User: The target is an HTH iclR-type domain-containing protein.

Target sequence: MHQTTIFREALGDSPVIRVLDFLIEGRGLDYSLSDIAENAGIGWTTLHRIWGKLIKLKMIKPTRQIGRAKLFKLNEENQAIKALIKLYDTLLYQGSEKYFSEQGIVVSQKQGVAH

Starting binder: SKEEELEEALEEVEEALEEAKEAEKRGEDPEATKALKRQLQRIIRLGARLLRGDLSPEAAYAEMLYAFKNDSGLSDEDRAFLEETAPRIYRIAQ

Backbone model:
């Protein structure tokens, strides 16, 4: 199974990048750990190995608990995450501009929540 | 309204995702089913951002097409469905 994204192409295809790619693409939504592992395309053990660091650096935050399942989302209040989102969006803008400029279309860039 | 039309289109994508989940439970074409699921889920995630106004329709469309092109697990039939769906969402979101 081979698939990639603009973000992974630019920064490499590591477990941390896969998780961040998924969470940034789906910002505003929360997910269980099993959802994150499945959608990022990484193993359960791999996710647990990196999860402590992501929590410690406050790159992700808990949102709610449904029964025994804890849900998490990207911590968009973290300045490092804001900078990463800006990079992510800039990469998408550059890819879009290249595609649509060949068709004569001007692409507007939208940033995520900047404040 | 444009928002209502986009929500309706995304509901159709969610229905397709549920169908893919059912096919997965039956063990049908596991690689193709997994690929279709991840691309449908991507459309739903990008659609949520379009509805919030924090993603341009052009950027969303380009990302969808980039992802479909670079997903070798997609069957020809599923690729055709995705390549029909993405421009429809783009047209609505403009």
């Amino acid at each position: 199974m081979h698939q990639t994204t603009i973000f992974r192409e630019a920064l490499g295809d590591s477990p941390v990048i896969r998780v961040l790619d998924f969470l940034i693409e789906g910002r505003g939504l929360d997910y269980s750990l099993s959802d994150i592992a499945e959608n990022a395309g990484i193993g359960w053990t791999t996710l647990h190995r990196i999860w402590g660091k992501l929590i410690k650096l406050k790159m992700i935050k808990p949102t709610r608990q449904i029964g025994r399942a804890k849900l998490f989302k990207l911590n968009e209040e973290n300045q490092a995450i804001k900078a990463l989102i800006k990079l992510y969006d800039t990469l998408l803008y550059q890819g879009s501009e290249k595609y649509f400029s060949e068709q004569g279309i001007v692409v507007s860039q939208k940033q995520g929540v900047a404040h | 309204s444009k928002e209502e039309e986009l929500e309706e289109a995304l509901e159709e994508v969610e229905e397709a995702l549920e169908e893919a989940k059912e096919a997965e439970k039956r063990g049908e074409d596991p690689e193709a089913t997994k690929a279709l699921k991840r691309q449908l889920q991507r459309i739903i995630r990008l659609g949520a951002r379009l509805l919030r106004g924090d993603l341009s329709p052009e950027a969303a469309y380009a990302e969808m097409l980039y992802a479909f092109k670079n997903d070798s697990g997609l069957s020809d039939e599923d690729r055709a469905f995705l390549e029909e769906t993405a421009p429809r969402i783009y047209r609505i979101a403009q």

Model: All structures and binding outcomes here are computed predictions, not measurements.

User: The first trial is Arg52Lys + Leu65Met + Lys69Ser. In the binder's second helix, Arg52 hydrogen-bonds to the backbone of target Arg27. In its third, Leu65 rests against target Tyr99, while Lys69 has no steady partner. What happens?

Model: The modelled interface improves, and this becomes the working design. The binder shifts: Lys52 bonds to the backbone of target Gly28, Met65 stays against target Tyr99, and Ser69 hydrogen-bonds to that tyrosine. Binder Tyr61 also gains target Tyr99 and Gln103. Surrounding Tyr99 more fully may help, though no swap can be credited alone.

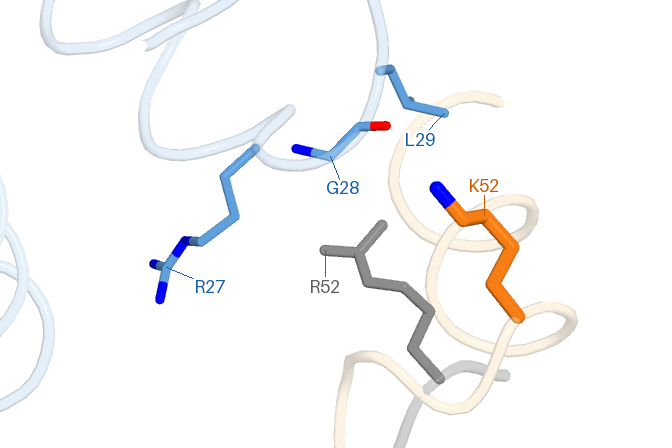
Arg52Lys, with the old side chain gray, the new one orange, and target Arg27, Gly28 and Leu29 blue. Only one of the repeated predictions is pictured each time, with dashes for its possible hydrogen bonds; some don't hold up in repeat predictions, and the text doesn't count them.

User: What about Lys52Leu + Pro87Ser? Lys52 bonds to target Gly28, and Pro87, in the fourth helix, grazes target Gln103.

Model: Predicted affinity is lower, so neither swap stays. Leu52 only brushes target Gly28, and Ser87 has no lasting contact. Leucine's side chain cannot donate a hydrogen bond, which may explain the loss.

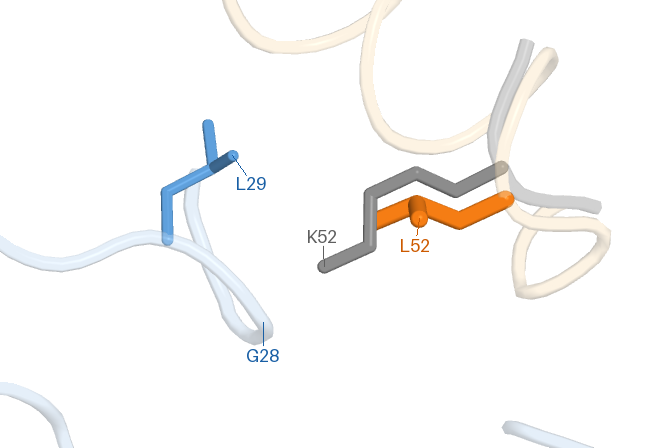
Lys52Leu beside target Gly28 and Leu29.

User: And Arg38Asn + Ser56Trp + Glu63Asn? Arg38 lies against target Gln3, and loop residue Ser56 skims target Tyr93 and Val113. Glu63 hydrogen-bonds to target Tyr88 and touches Leu92, near the like-charged Glu25.

Model: This variant is predicted to bind more weakly than the working design. Asn38 grazes target Asn39, Trp56 meets target Lys110, and Asn63 keeps only target Leu92. The binder shifts, and losing hydrogen bonds to target Tyr88 and Tyr99 may outweigh any relief of repulsion at position 63.

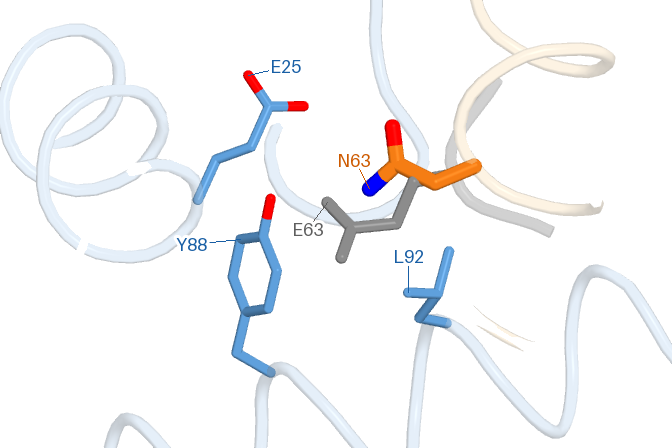
Glu63Asn with target Glu25, Tyr88 and Leu92.

User: How does Lys52Arg + Ala62Val + Tyr66Ala fare? Lys52 bonds to target Gly28. In the third helix, Ala62 touches target Leu92 and Phe100, while Tyr66 sits among target Thr5, Ile6, Gly95 and Tyr99 and hydrogen-bonds to Glu9.

Model: The modelled interface deteriorates sharply. The binder has no reliable placement, so its new contacts are unknown. Removing the large ring plausibly leaves a gap, and valine may crowd the space alanine fits.

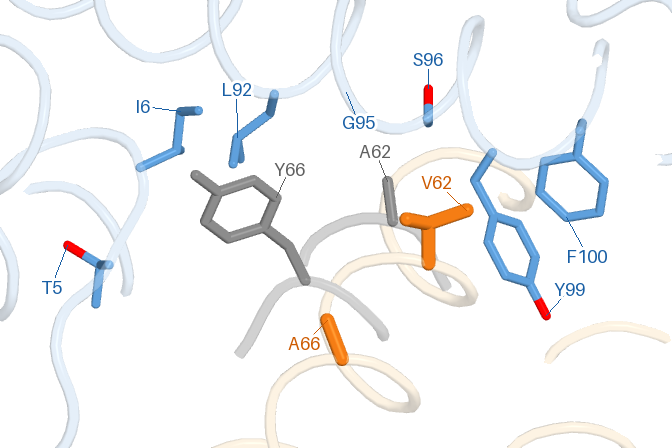
Ala62Val + Tyr66Ala near target Thr5, Ile6, Leu92, Tyr99 and Phe100.

User: Next is Glu31Lys + Ala59Ser + Tyr66Glu. Glu31 touches target Met1, Ala59 brushes target Leu92 and Tyr93, and Tyr66 spans target Ile6 and Tyr99.

Model: Predicted affinity is far lower, with no dependable arrangement of the complex. A charged glutamate probably substitutes poorly for a ring in this partly nonpolar site, although the other swaps may contribute.

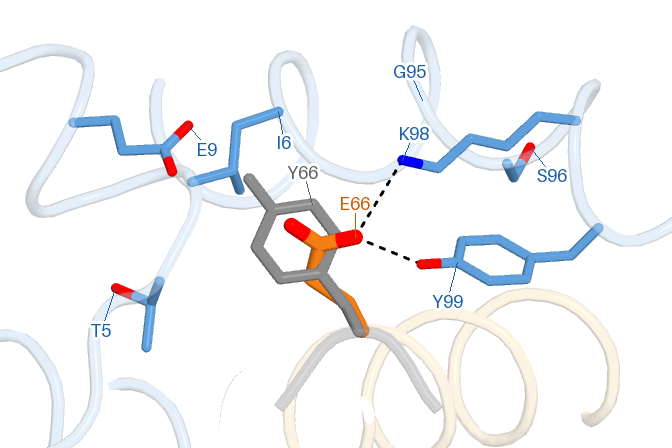
Tyr66Glu among target Thr5, Ile6, Glu9 and Tyr99.

User: What of Leu46Asn + Arg49Asn + Asp71Gly? In the second helix, Leu46 touches target Glu25, and Arg49 lies along target Glu25 to Arg27, bonding to the backbone. Loop residue Asp71 meets target Gln3.

Model: Binding is predicted to be much weaker, and the binder's position becomes uncertain. Asparagine may be too short to replace arginine's reach, while glycine could loosen the loop.

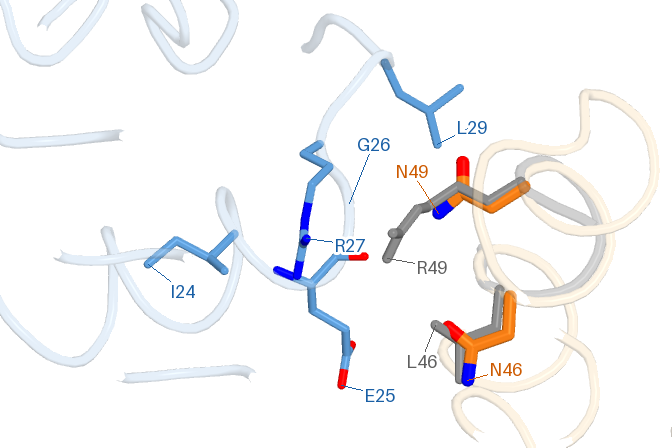
Arg49Asn + Leu46Asn, laid onto the working design's pose, near target Glu25, Gly26 and Arg27.

User: Consider Ala32Glu + Tyr61Phe + Tyr66Val. Ala32 has no steady target contact. Tyr61, in the third helix, touches target Tyr99, Phe100, Gln103 and Ile105, and Tyr66 adjoins target Ile6 and Tyr99.

Model: The modelled interface deteriorates greatly, leaving no trustworthy contacts to inspect. Phenylalanine keeps the ring at 61, whereas valine removes it at 66. The latter seems the likelier cause, but this trial does not separate them.

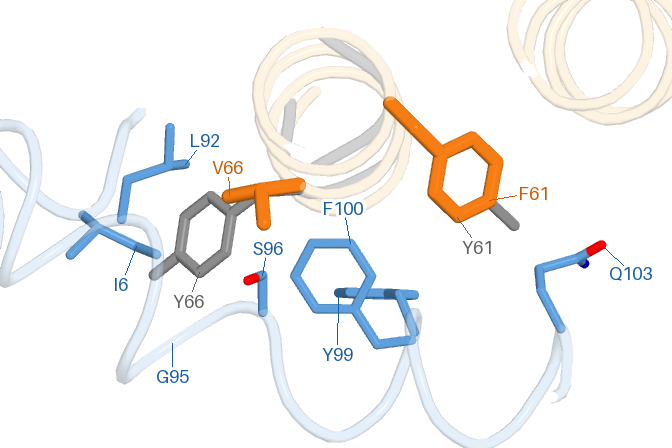
Tyr66Val + Tyr61Phe with target Ile6, Tyr99, Phe100 and Gln103.

User: And Tyr61Pro + Met65Ala + Ser69Thr? All three original residues contact target Tyr99, Ser69 with a hydrogen bond.

Model: Predicted affinity is much lower, and no clear binding mode emerges. Proline may distort the third helix, and both it and alanine offer less surface to cover the target's tyrosine.

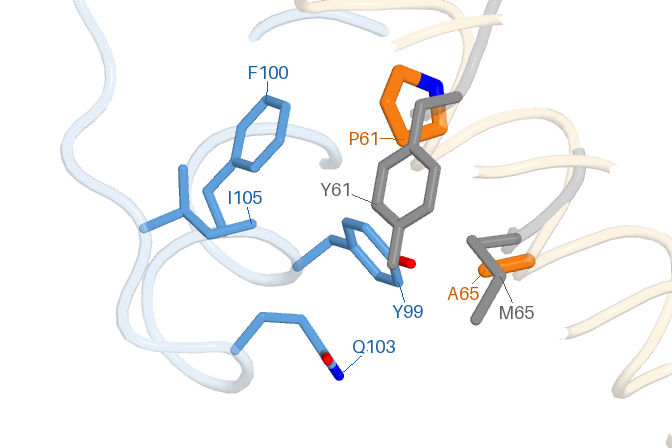
Tyr61Pro + Met65Ala facing target Tyr99, Phe100, Gln103 and Ile105.

User: What does Tyr61Phe + Tyr66Ala + Asn70Glu do? Both tyrosines touch target Tyr99, and Asn70 pairs backbone to backbone with target Thr4.

Model: It is predicted to bind far more weakly and cannot be placed with confidence. Glutamate could in principle keep a backbone bond, so suspicion again falls on the missing ring at 66, without proof.

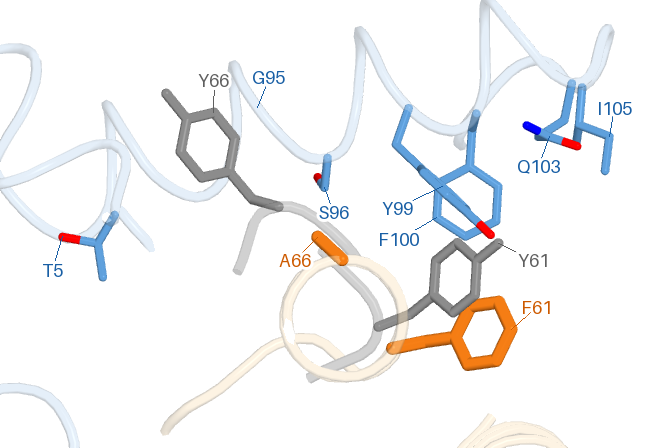
Tyr61Phe + Tyr66Ala near target Thr5, Gly95, Tyr99 and Phe100.

User: How about Arg42Asn + Tyr66Ile? Arg42, in the second helix, forms a salt bridge with target Glu25. Tyr66 touches target Ile6 and Tyr99 and bonds to Glu9.

Model: The modelled interface deteriorates severely, with the docking unresolved. Isoleucine is hydrophobic but lacks tyrosine's flat ring and hydroxyl, and neutral asparagine cannot form a salt bridge. Either loss could matter.

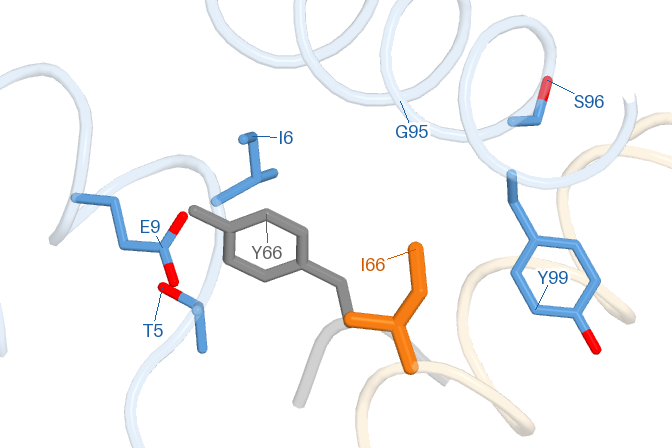
Tyr66Ile beside target Thr5, Ile6, Glu9 and Tyr99.

User: Next comes Glu31Lys + Arg38Asn + Glu58Tyr. Glu31 meets target Met1, Arg38 meets target Gln3, and Glu58 lightly touches target Phe100, Ile105 and Val107.

Model: Predicted affinity is far lower, and there is no reliable structure to explain why. Arg38Asn appears earlier in a variant that still docks, which hints at the other swaps or the combination.

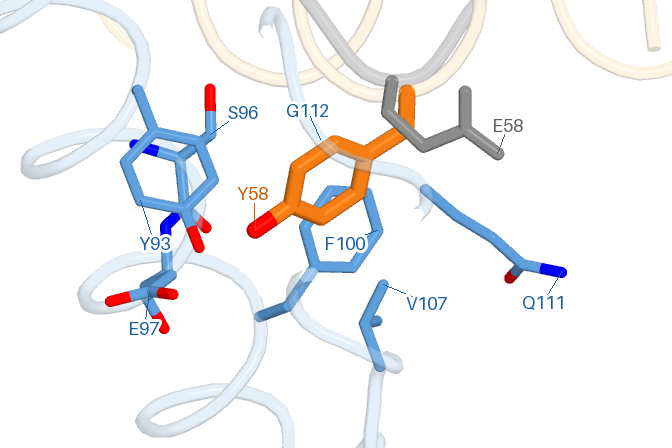
Glu58Tyr with target Tyr93, Phe100 and Val107.

User: What about Arg38Thr + Tyr61Trp + Ser72Leu? Arg38 touches target Gln3, Tyr61 lies on the patch around target Phe100, and loop residue Ser72 hydrogen-bonds to the backbone of target His2.

Model: Much weaker binding is predicted, with no settled orientation. Tryptophan may be too bulky for the site, and leucine lacks the small polar side chain that suits an exposed backbone.

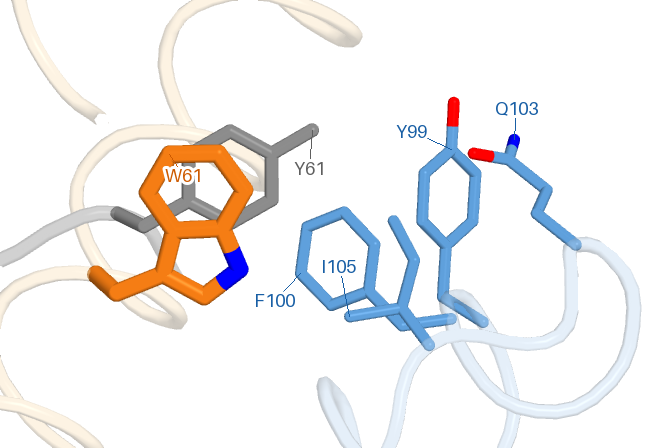
Tyr61Trp against target Tyr99, Phe100, Gln103 and Ile105.

User: And Ala48Ser + Ser72Leu? Ala48, in the second helix, has no steady target partner, while Ser72 bonds to target His2.

Model: The modelled interface deteriorates markedly, and the geometry is uncertain. Both variants carrying Ser72Leu fare badly, suggesting that leucine disturbs the loop's pairing with the target, though neither isolates it.

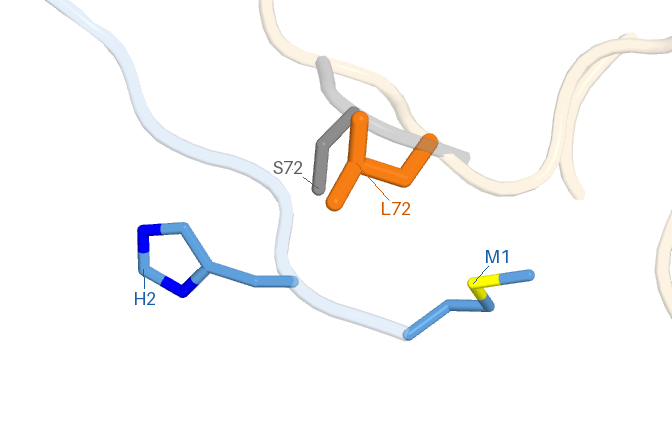
Ser72Leu beside target Met1 and His2.

User: How does Arg42Lys + Met65Leu + Ser69Gly do? Arg42 pairs with target Glu25, and Met65 and Ser69 contact target Tyr99.

Model: Predicted affinity is much lower, without a credible placement. Lysine keeps the charge but changes the reach and bonding geometry. Glycine gives up serine's hydroxyl and may destabilize the helix.

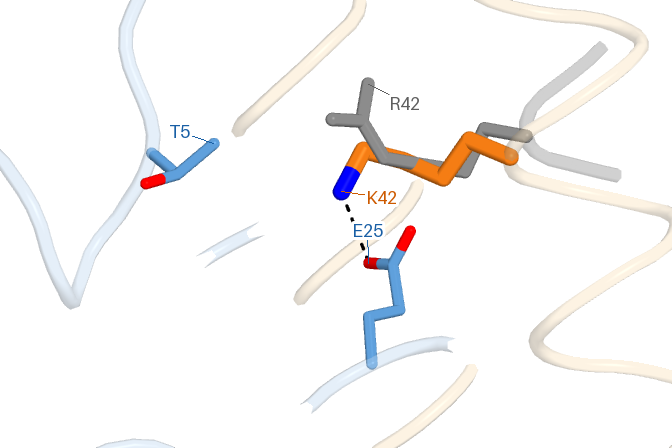
Arg42Lys with target Thr5 and Glu25.

User: Take Leu46Met + Arg49Gly + Tyr61Arg. Leu46 touches target Glu25, Arg49 follows target Glu25 to Arg27, and Tyr61 covers target Tyr99, Phe100, Gln103 and Ile105.

Model: This is predicted to bind far more weakly, and its contacts cannot be assigned. Both interface helices may suffer, since glycine strips a long side chain from one and arginine brings charge to a largely nonpolar contact on the other.

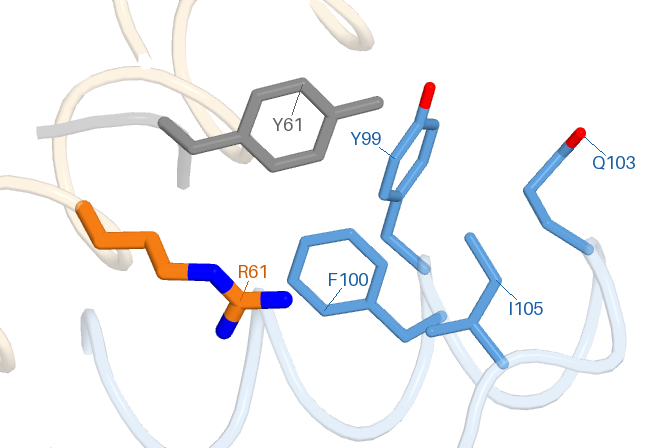
Tyr61Arg near target Tyr99, Phe100, Gln103 and Ile105.

User: What happens with Arg42Ala + Tyr61Phe + Tyr66Val? Arg42 has its salt bridge to target Glu25, and the tyrosines flank target Tyr99.

Model: The modelled interface deteriorates steeply, with no well-defined complex. The same tyrosine swaps also fare badly with Arg42 intact, so losing the salt bridge need not be the main cause.

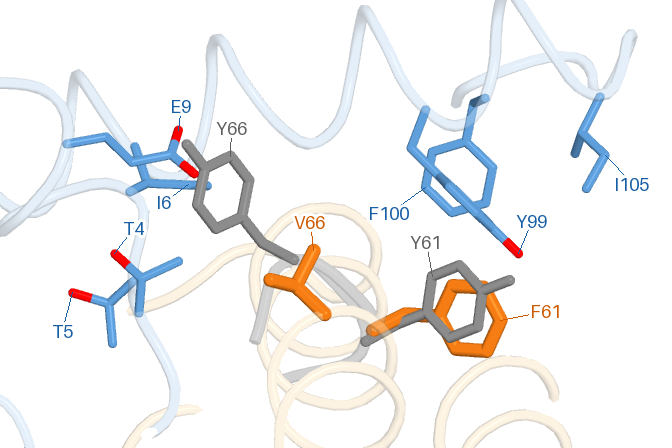
Tyr66Val + Tyr61Phe among target Thr5, Ile6, Tyr99 and Phe100.

User: And Lys52Leu + Tyr61Asn + Gly73Leu? Lys52 bonds to target Gly28, Tyr61 rests on the patch around target Phe100, and loop residue Gly73 skims target Met1 and His2.

Model: Predicted affinity is far lower and the binding position is unclear, so the working design still carries only the first trial's swaps. Lys52Leu appears earlier with a smaller loss, which points toward the missing ring at 61 or a more constrained loop at 73.

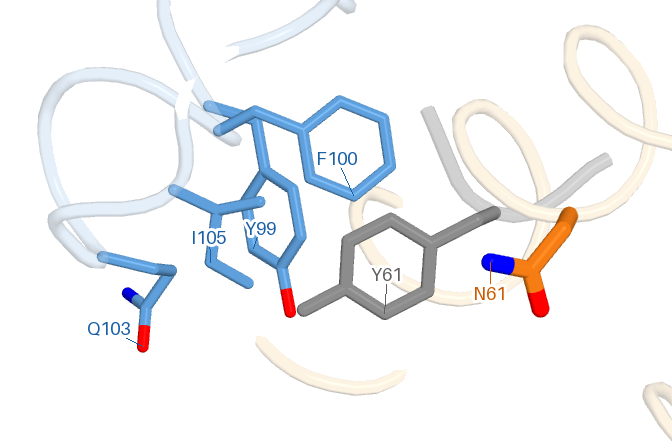
Tyr61Asn facing target Tyr99, Phe100, Gln103 and Ile105.

User: What about Ile43Val + Ala48Leu? Both sit in the second helix, and neither original residue steadily contacts the target.

Model: The modelled interface improves greatly, making this the working design. Leu48 reaches target Leu29, while Val43 still has no steady contact. Binder Arg45 gains target Tyr31, and binder Glu31 trades target Met1 for a hydrogen bond to His2. The longer leucine probably extends the interface with a hydrophobic contact, though Val43 may help indirectly.

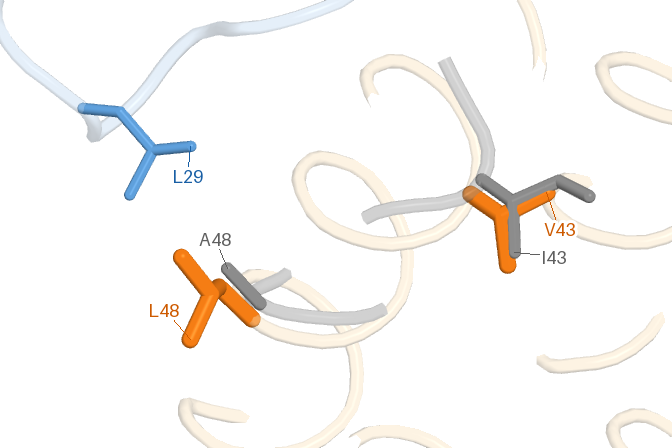
Ala48Leu + Ile43Val with target Leu29.

User: How does Arg45Thr + Leu48Ser + Ser72Ala fare? Arg45 lies against target Phe22, Gly26, Leu29 and Tyr31, with a salt bridge to Glu25 and a hydrogen bond to Asn39. Leu48 touches target Leu29, and Ser72 bonds to target His2.

Model: It is predicted to bind much more weakly than the working design. The binder shifts, Thr45 touches only target Glu25, and Ser48 has no steady partner. Ala72 keeps just the backbone-to-backbone bond with target His2. Uncovering the patch around target Leu29 is a likely cause.

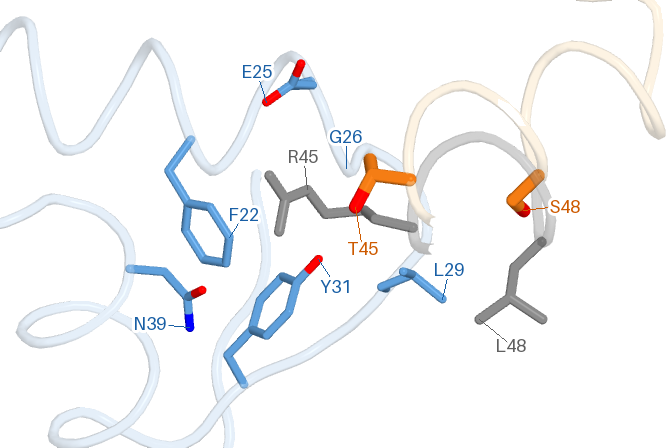
Arg45Thr + Leu48Ser near target Phe22, Glu25, Leu29, Tyr31 and Asn39.

User: Which design is best overall, and what does this target want from a binder?

Model: The best carries Ile43Val + Ala48Leu + Arg52Lys + Leu65Met + Lys69Ser. Its interface is confidently modelled, and its predicted affinity is far higher than the starting binder's.

Final sequence: SKEEELEEALEEVEEALEEAKEAEKRGEDPEATKALKRQLQRVIRLGLRLLKGDLSPEAAYAEMMYAFSNDSGLSDEDRAFLEETAPRIYRIAQ

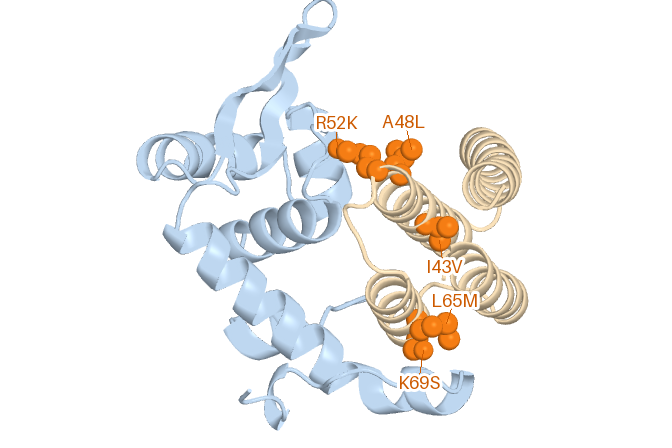
The whole final complex, with the target pale blue, the binder pale orange and side chains that differ from the start as orange spheres.

On the binder's second helix, the predictions favor long, positive side chains: Arg42 and Arg45 for target Glu25, and Arg49 and Lys52 for the target backbone from Glu25 to Gly28. Beside them, they favor hydrophobic Leu48 against target Leu29.

On the third helix, they favor Tyr61, Met65, Tyr66 and a hydrogen-bonding Ser69 around target Tyr99, with Tyr66 also reaching target Thr5 and Ile6. Binder Asn70 and the small, polar Ser72 then pair with the backbone of target Thr4 and His2.

The predictions disfavor variants that replace either interface tyrosine on that helix, shorten those arginines, or put leucine at 52 or 72. Because every trial combines swaps, these preferences for individual positions remain inferences.